# Fitting a nanobody to a DUF2442 protein

The surface this nanobody covers is made of short helices and an adjoining loop, where hydrophobic side chains mix with small polar ones and exposed backbone. It belongs to a DUF2442 domain-containing protein from Acidobacteriota. Nothing here is tested at the bench: both the structures and the effects on binding are computed.

Target sequence: MIKIIEARALSPYRLYVKFSDGEEGEIDLSALAGQGVFAAWNDPEFFKRVHISSTGRSLEWGNLIDLCADSLYMSLTGQSPQELFPKLAHEGMRA

Starting nanobody: QVQLVESGGGSVQAGGSLRLSCAASGNILIILVMGWFRQAPGKEREGVAALITKGGTTYYADSVKGRFTVSLDNAKNTVYLQMNSLKPEDTALYYCAAMGLFSSISRFGESGFNYWGQGTQVTVSA

Numbering runs sequentially along each chain, without an antibody scheme. Every swap is in the binder, mostly within reach of the target and always in one of the three binding loops, CDR1 to CDR3. A script builds each candidate from the running best, which at first is the starting nanobody.

## Tyr59 to Asp and Ser111 to Asp

Q: Tyr59, in CDR2, lies against target Ser80, Leu88 and His90 and hydrogen-bonds to the Ser80 backbone. Ser111, in CDR3, has no stable contact. With aspartate at both, how should this candidate rank against the running best?

A: About level in predicted binding, so the running best stands. Asp59 only grazes target Leu84 and Phe85, and Asp111 finds no partner. The binder shifts and gains contacts with target Asp70, Leu84 and Phe85, which may offset the lost tyrosine.

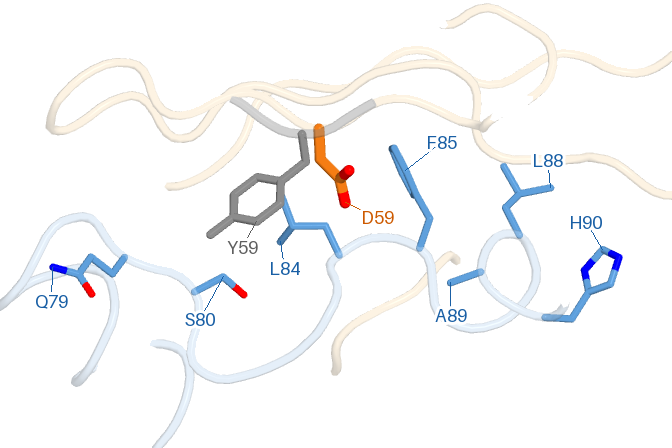
Tyr59 to Asp near target Ser80, Leu84 and Phe85, with the old side chain gray, the new one orange and the target blue. Throughout, dashed lines are the polar contacts of just the one model drawn; only those that persist from model to model count as bonds in the text.

## Ile30 to Phe

Q: Ile30, in CDR1, rests on target Leu32. Does phenylalanine here bind more tightly than the running best?

A: No, predicted binding is weaker, and the swap is dropped. The candidate has no reliable placement on the target. Perhaps a rigid ring is too bulky for this spot.

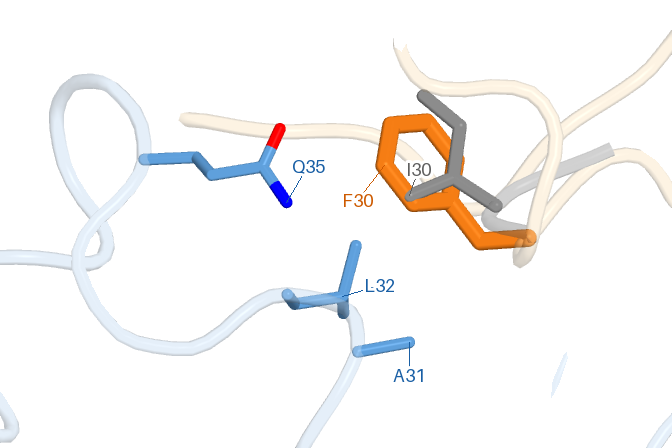
Ile30 to Phe near target Ala31, Leu32 and Gln35.

## Tyr59 to Arg

Q: Tyr59 still meets target Ser80, Leu88 and His90. Is arginine here enhancing, neutral or detrimental for affinity?

A: Detrimental, by prediction, so tyrosine stays. Arg59 merely brushes target Phe85, despite gains elsewhere on target Met74, Leu84 and Phe85. The aspartate candidate also loses the tyrosine's contacts yet holds level, so arginine's length or positive charge may be the trouble.

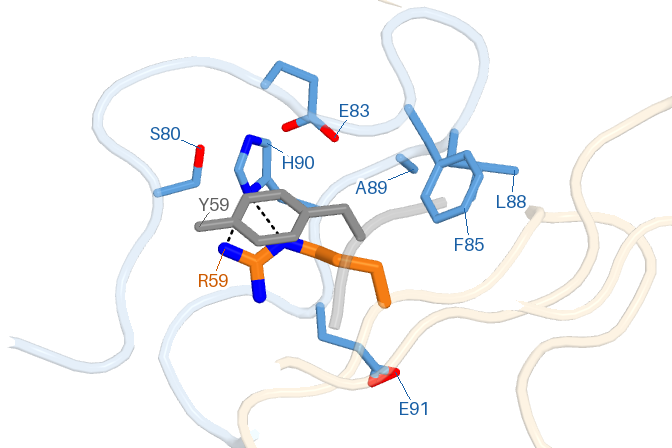
Tyr59 to Arg near target Ser80, Phe85 and His90.

## Gly55 to Arg and Tyr59 to Asp

Q: Gly55, in CDR2, makes no lasting contact, while Tyr59 sits against the target loop at Ser80. Are arginine at 55 and aspartate at 59 likely to strengthen binding?

A: No, they are predicted to weaken it, and neither is kept. The binding geometry is too uncertain to read contacts from or to blame either swap.

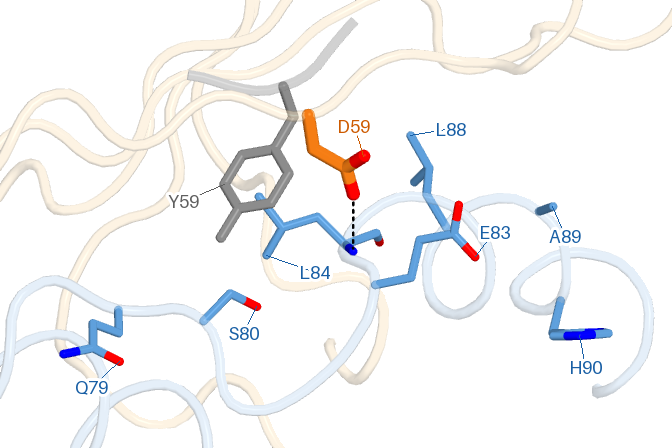
Tyr59 to Asp near target Ser80, Leu84 and Leu88.

## Leu101 to Ile and Phe102 to Glu

Q: In CDR3, Leu101 contacts target Leu32 and Ser71, while Phe102 skims target Asp66, Leu67 and Cys68. Where does a candidate with Ile101 and Glu102 rank?

A: Above the running best in predicted binding, and both swaps carry forward. Ile101 keeps target Leu32, and Glu102 lies against target Leu32 and Phe38, presumably using its nonpolar stem. Binder Asn27 gains a hydrogen bond to the target Ala31 backbone, and binder Lys54 leans on target Leu76 and Thr77. The pair may seat the whole binder better.

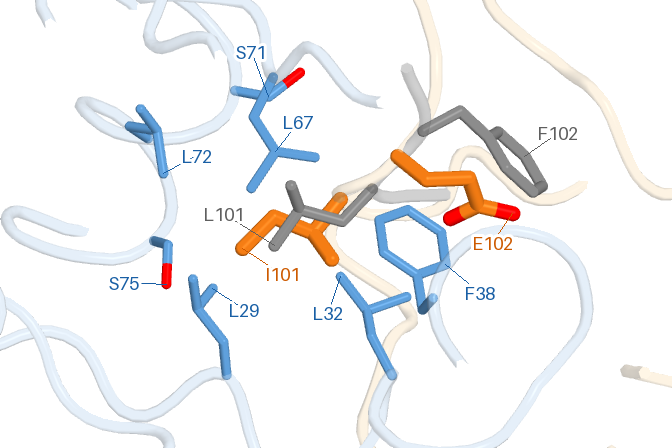
Leu101 to Ile and Phe102 to Glu near target Leu32, Phe38 and Ser71.

## Leu29 to Lys and Tyr59 to Asp

Q: Leu29, in CDR1, grazes target Ala31, and Tyr59 now rests on target Phe85, Leu88 and His90. Do Lys29 and Asp59 give tighter binding?

A: Yes, modelled binding is tighter, and this becomes the running best. Both new side chains touch only lightly, Lys29 at target Ala31 and Asp59 at target Leu84 and Phe85. The binder shifts, bringing its Phe37 onto target Phe85 but losing a backbone hydrogen bond to target Glu91. These contacts leave the gain unexplained.

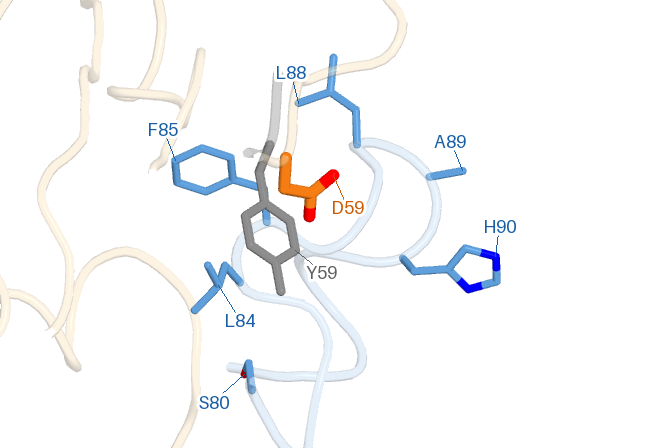
Tyr59 to Asp near target Leu84, Phe85 and Leu88.

## Asn27 to Gln and Ile101 to Trp

Q: Asn27, in CDR1, hydrogen-bonds to target Gln35 and the Ala31 backbone, and Ile101 sits on target Leu32. How should we classify the effect of Gln27 with Trp101?

A: Detrimental to predicted affinity, so both are set aside. Gln27 keeps only the Gln35 bond. Trp101 spreads across target Leu29, Leu32, Leu67, Ser71, Leu72 and Ser75, but the binder moves and loses packing at target Ala31, Phe38 and Ser75. The big ring may win its contacts at its neighbors' expense.

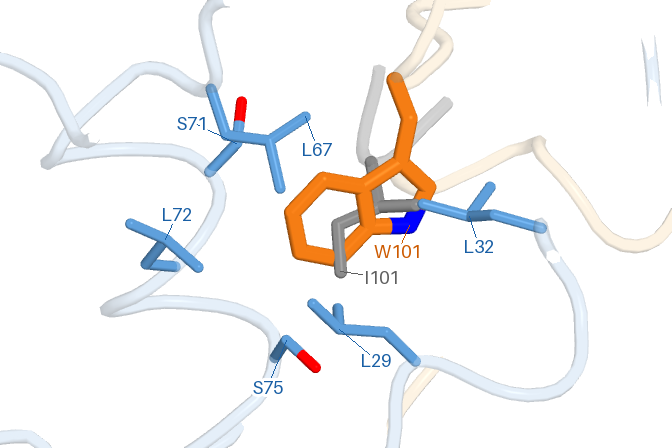
Ile101 to Trp among target Leu29, Leu32, Leu67 and Leu72.

## Ser111 to Asp

Q: Ser111 has no regular partner on the target. Is aspartate alone likely to strengthen binding?

A: No, it is predicted to be neutral, and serine stays. Asp111 is equally unengaged, so its charge probably has little to act on.

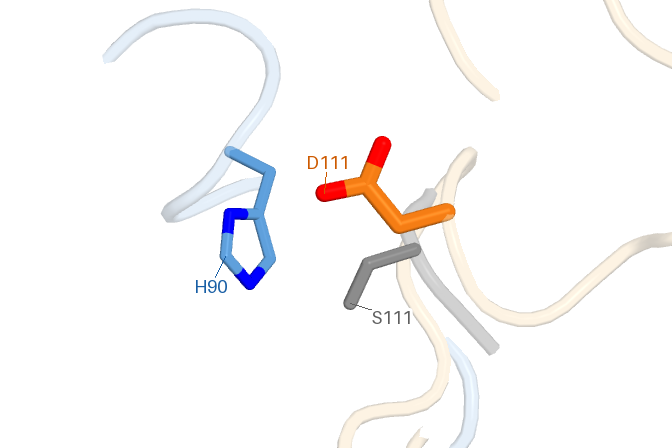
Ser111 to Asp with target His90.

## Met99 to Arg

Q: Met99, in CDR3, makes only glancing contact with target Met74. How does an arginine candidate compare with the running best?

A: It ranks higher in predicted binding and takes over. Arg99 hydrogen-bonds to target Ser71. Its long side chain ends in hydrogen-bond donors that methionine lacks, which likely suits this polar spot on the helix.

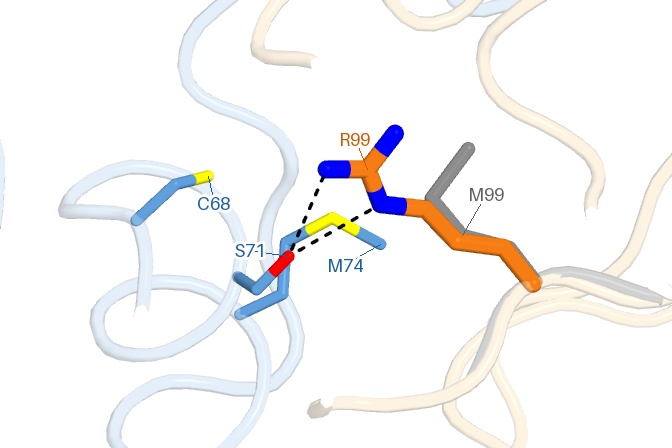
Met99 to Arg near target Cys68, Ser71 and Met74.

## Ile105 to Pro

Q: Ile105, in CDR3, just reaches target Cys68. Does proline make the binder hold more tightly?

A: Yes, predicted binding tightens, and proline is kept. Pro105 has no persistent contact here, but binder Ser104 settles on target Cys68, and binder Asp59 and Ser111 hydrogen-bond to the target Leu84 backbone. Proline restricts the backbone and may hold CDR3 in a helpful shape.

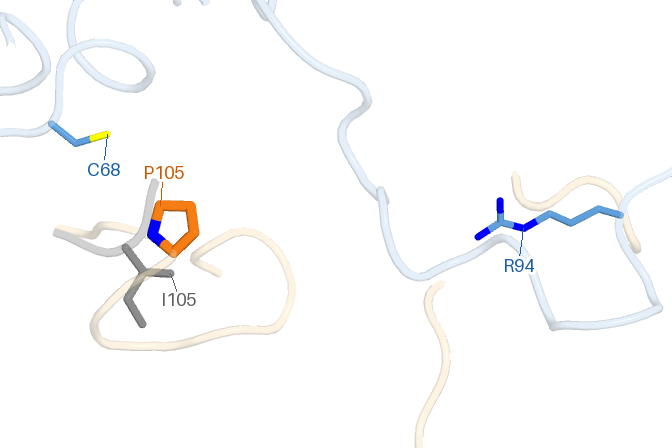
Ile105 to Pro with target Cys68 and Arg94.

## Ile52 to Leu and Gly55 to Arg

Q: Ile52, in CDR2, nestles among target Met74, Gly78, Gln79, Ser80 and Leu84, while Gly55 remains free. Are Leu52 and Arg55 together enhancing, neutral or detrimental?

A: Neutral in predicted affinity, so the running best stands. Leu52 keeps the same partners, and Arg55 lies along target Thr77 and Gly78, bonding to the Thr77 backbone. However, binder Lys54 and Asp59 lose their bonds to the backbone of target Leu76 and Leu84, respectively. Gains and losses may cancel.

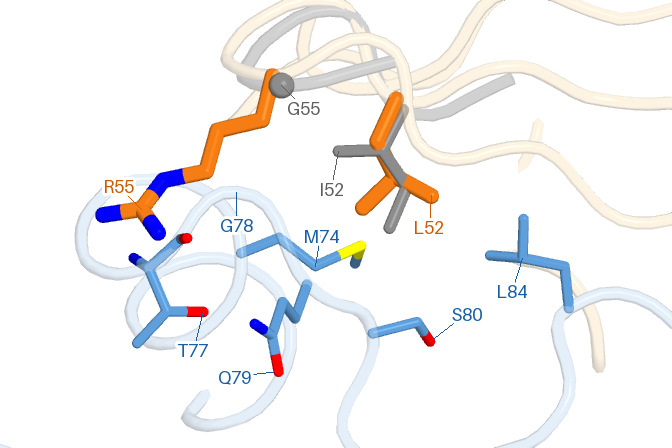
Ile52 to Leu and Gly55 to Arg near target Met74, Thr77 and Gly78.

## Ile101 to Leu and Glu102 to Tyr

Q: Ile101 and Glu102 both contact target Leu32, and Glu102 also meets target Phe38. Are Leu101 and Tyr102 likely to strengthen binding?

A: No, they are predicted to weaken it greatly and are discarded. Leu101 touches target Leu32 and Ser71, and Tyr102 touches target Phe38 and Leu67. Meanwhile binder Leu32, Val33 and Ile52 all let go of target Met74, a plausible cause. The pair resembles the starting leucine and aromatic ring, which also fare worse than Ile101 with Glu102.

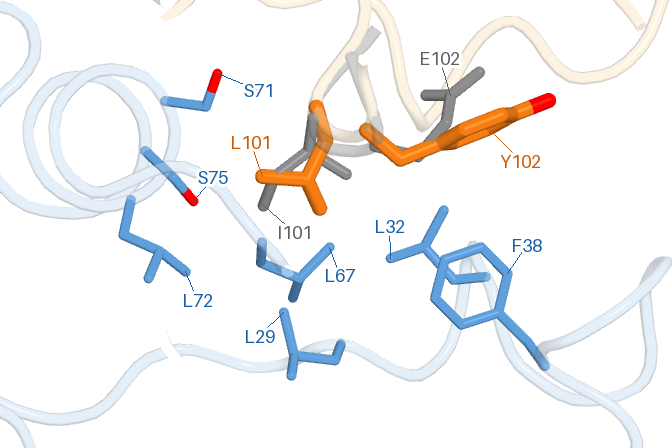
Ile101 to Leu and Glu102 to Tyr near target Leu32, Phe38 and Leu67.

## Leu32 to Arg and Ser103 to Asn

Q: The binder's own Leu32, in CDR1, lies on target Ser71, Met74 and Ser75. Ser103, in CDR3, hydrogen-bonds through its backbone to target Ser71. Where do Arg32 and Asn103 place this candidate?

A: Far below the running best in predicted binding, so neither survives. No dependable binding arrangement emerges. Forcing a charge into leucine's close fit could be costly, though Asn103 may contribute.

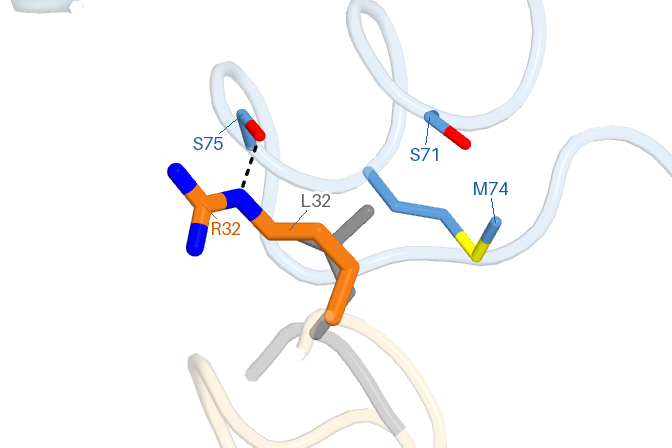
Binder Leu32 to Arg near target Ser71, Met74 and Ser75.

## Asn27 to Lys and Leu32 to Ser

Q: Asn27 bonds to target Ala31 and Gln35, and binder Leu32 covers the target helix around Met74. Does a candidate with Lys27 and Ser32 bind more tightly?

A: No, computed binding is much weaker, and both swaps are dropped. Again the binder's placement is uncertain. Both candidates lacking binder Leu32 fall sharply, suggesting that its hydrophobic bulk matters, although each carries a second swap.

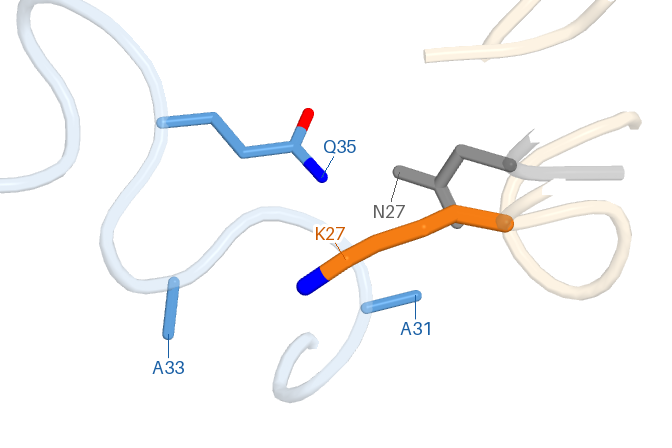
Asn27 to Lys near target Ala31, Ala33 and Gln35.

## Ile52 to Leu and Ser103 to Phe

Q: Ile52 contacts target Met74, Leu84 and the stretch from Gly78 to Ser80, and Ser103's backbone bonds to target Ser71. What is the effect of Leu52 with Phe103 on affinity?

A: Enhancing, in the prediction, and this becomes the running best. Leu52 keeps all those partners except Ser80, while Phe103 only skims target Cys68 and Ser71. Binder Asp59 gains packing against target Phe85, but several other contacts disappear. The contacts offer no clear explanation, and neither swap can claim the credit alone.

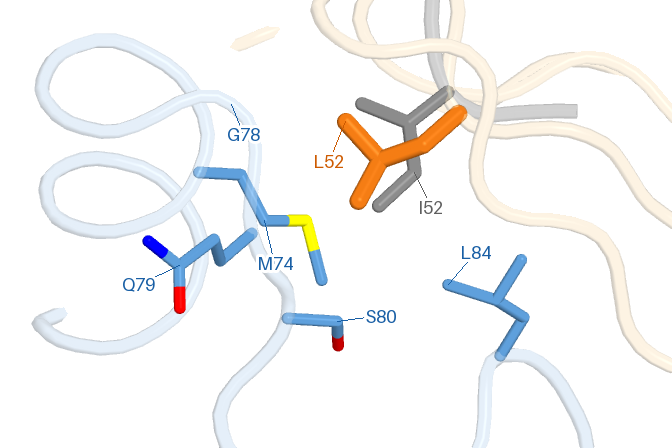
Ile52 to Leu near target Met74, Gly78, Gln79 and Leu84.

## Arg99 to Met and Ser111 to Gly

Q: Arg99 hydrogen-bonds to target Ser71 and rests on target Met74, while Ser111 brushes target Phe85 and Pro86. Should we expect Met99 and Gly111 to strengthen binding?

A: No, a large loss is predicted, and the running best stays. Met99 keeps Met74 but loses the Ser71 bond, and Gly111 grazes target Glu91. Binder Asp59 also loses its bond to the target Leu84 backbone and a salt bridge with target Lys87. Losing these polar links probably explains much of the drop.

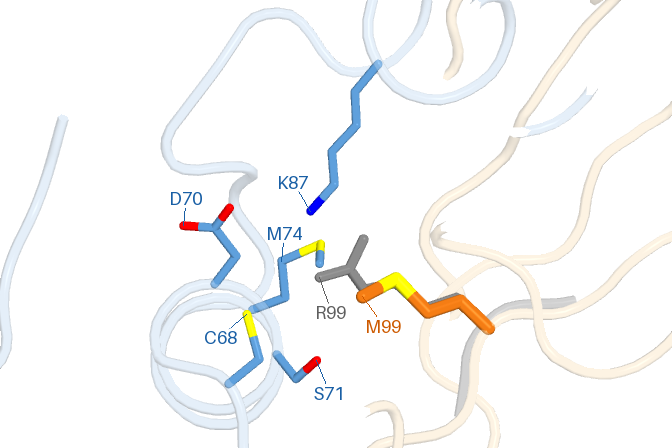
Arg99 to Met near target Asp70, Ser71 and Met74.

## Asp59 to Ile and Ser111 to Ile

Q: Asp59 lies against target Leu84 and Phe85, bonds to the Leu84 backbone and pairs with target Lys87. Ser111 lightly meets target Phe85 and Pro86. How does isoleucine at both positions rank?

A: Below the running best in predicted binding, so it is not adopted. Ile59 rests on target Leu84, which Ile111 only brushes. Isoleucine's side chain can form neither a hydrogen bond nor a salt bridge, and new packing elsewhere apparently fails to compensate.

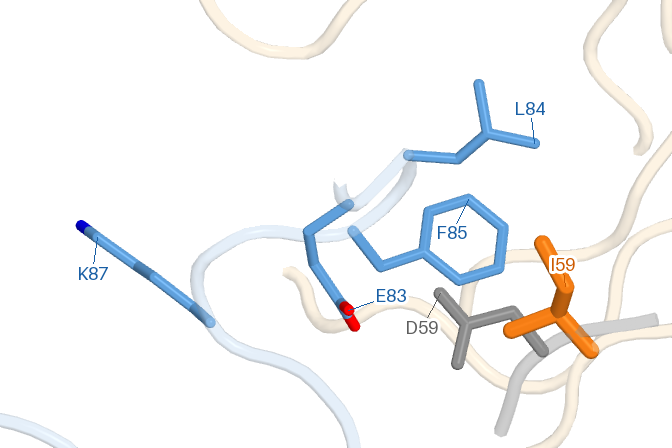
Asp59 to Ile near target Leu84, Phe85 and Lys87.

## Arg99 to Met

Q: Arg99 still engages target Ser71 and Met74. Does methionine, with no other swap, bind more tightly?

A: No, predicted binding is far weaker, and arginine remains. Met99 hardly reaches target Met74, and binder Asp59 again loses its links to target Leu84 and Lys87. This swap alone is enough for a large drop, suggesting that Arg99 steadies the interface beyond its own contacts.

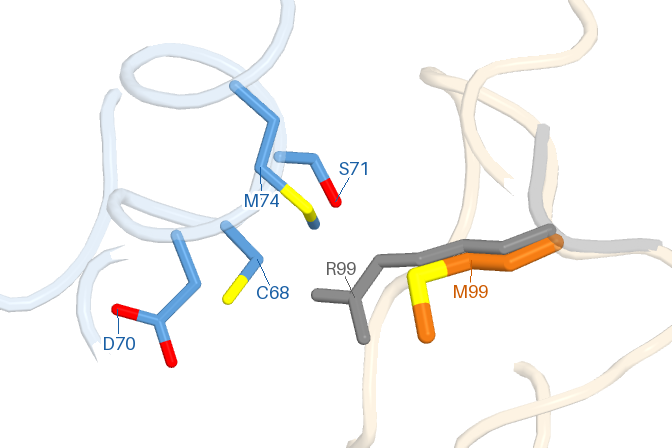
Arg99 to Met near target Cys68, Ser71 and Met74.

## Glu110 to Trp

Q: Glu110, in CDR3, makes slight contact with target Pro86. Is tryptophan enhancing, neutral or detrimental?

A: Detrimental to modelled affinity, so glutamate stays. Trp110 reaches target Ala89, but the salt bridge between binder Asp59 and target Lys87 disappears. That looks like a poor trade.

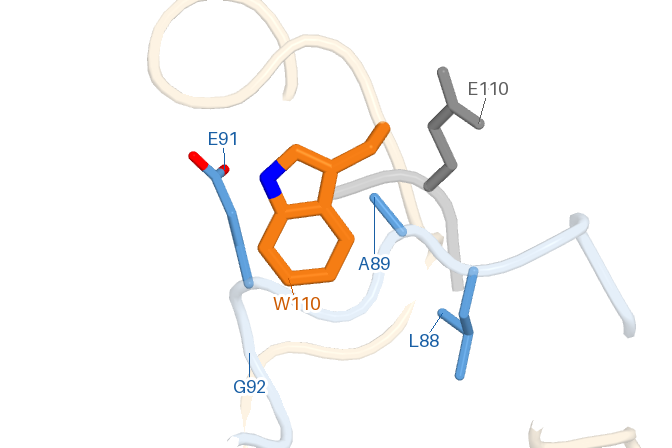
Glu110 to Trp near target Leu88, Ala89 and Glu91.

## The overall best design

The overall best is the candidate that adds Leu52 and Phe103. It also carries Lys29, Asp59, Arg99, Ile101, Glu102 and Pro105. Its predicted binding is far better than the starting nanobody's, and its interface is modelled with confidence.

Final nanobody: QVQLVESGGGSVQAGGSLRLSCAASGNIKIILVMGWFRQAPGKEREGVAALLTKGGTTDYADSVKGRFTVSLDNAKNTVYLQMNSLKPEDTALYYCAARGIEFSPSRFGESGFNYWGQGTQVTVSA

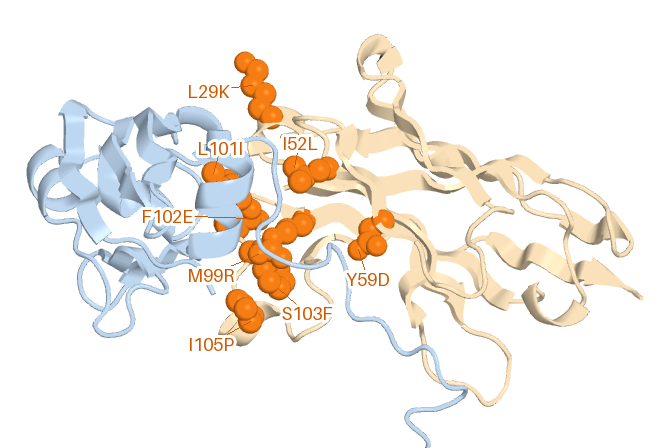
The final complex, with the target pale blue, the binder pale orange and side chains that differ from the start as orange spheres.

## What this target wants

The predictions favor hydrophobic cover around target Met74, Leu84 and Phe85, supplied by binder Leu32, Val33, Ala50, Leu52 and Phe113. Target Leu32 is covered by binder Ile30, Ile101 and Glu102, with the glutamate also reaching target Phe38.

They also favor well-placed polar side chains. The clearest case is binder Arg99, which bonds to target Ser71. Binder Asp59 links to target Lys87 and the Leu84 backbone, Asn27 to target Gln35 and the Ala31 backbone, and Lys54 to the backbone of target Ser75 and Leu76. Proline is preferred to isoleucine at binder position 105, where it ends up against target Cys68.

In the binder, the predictions argue against methionine at 99, arginine at 59, phenylalanine at 30 and tryptophan at 110. Evidence from paired swaps also discourages polar residues at 32, isoleucine at 59 and aromatic rings at 101 or 102. A larger side chain can add contacts of its own and still cost more across the rest of the interface.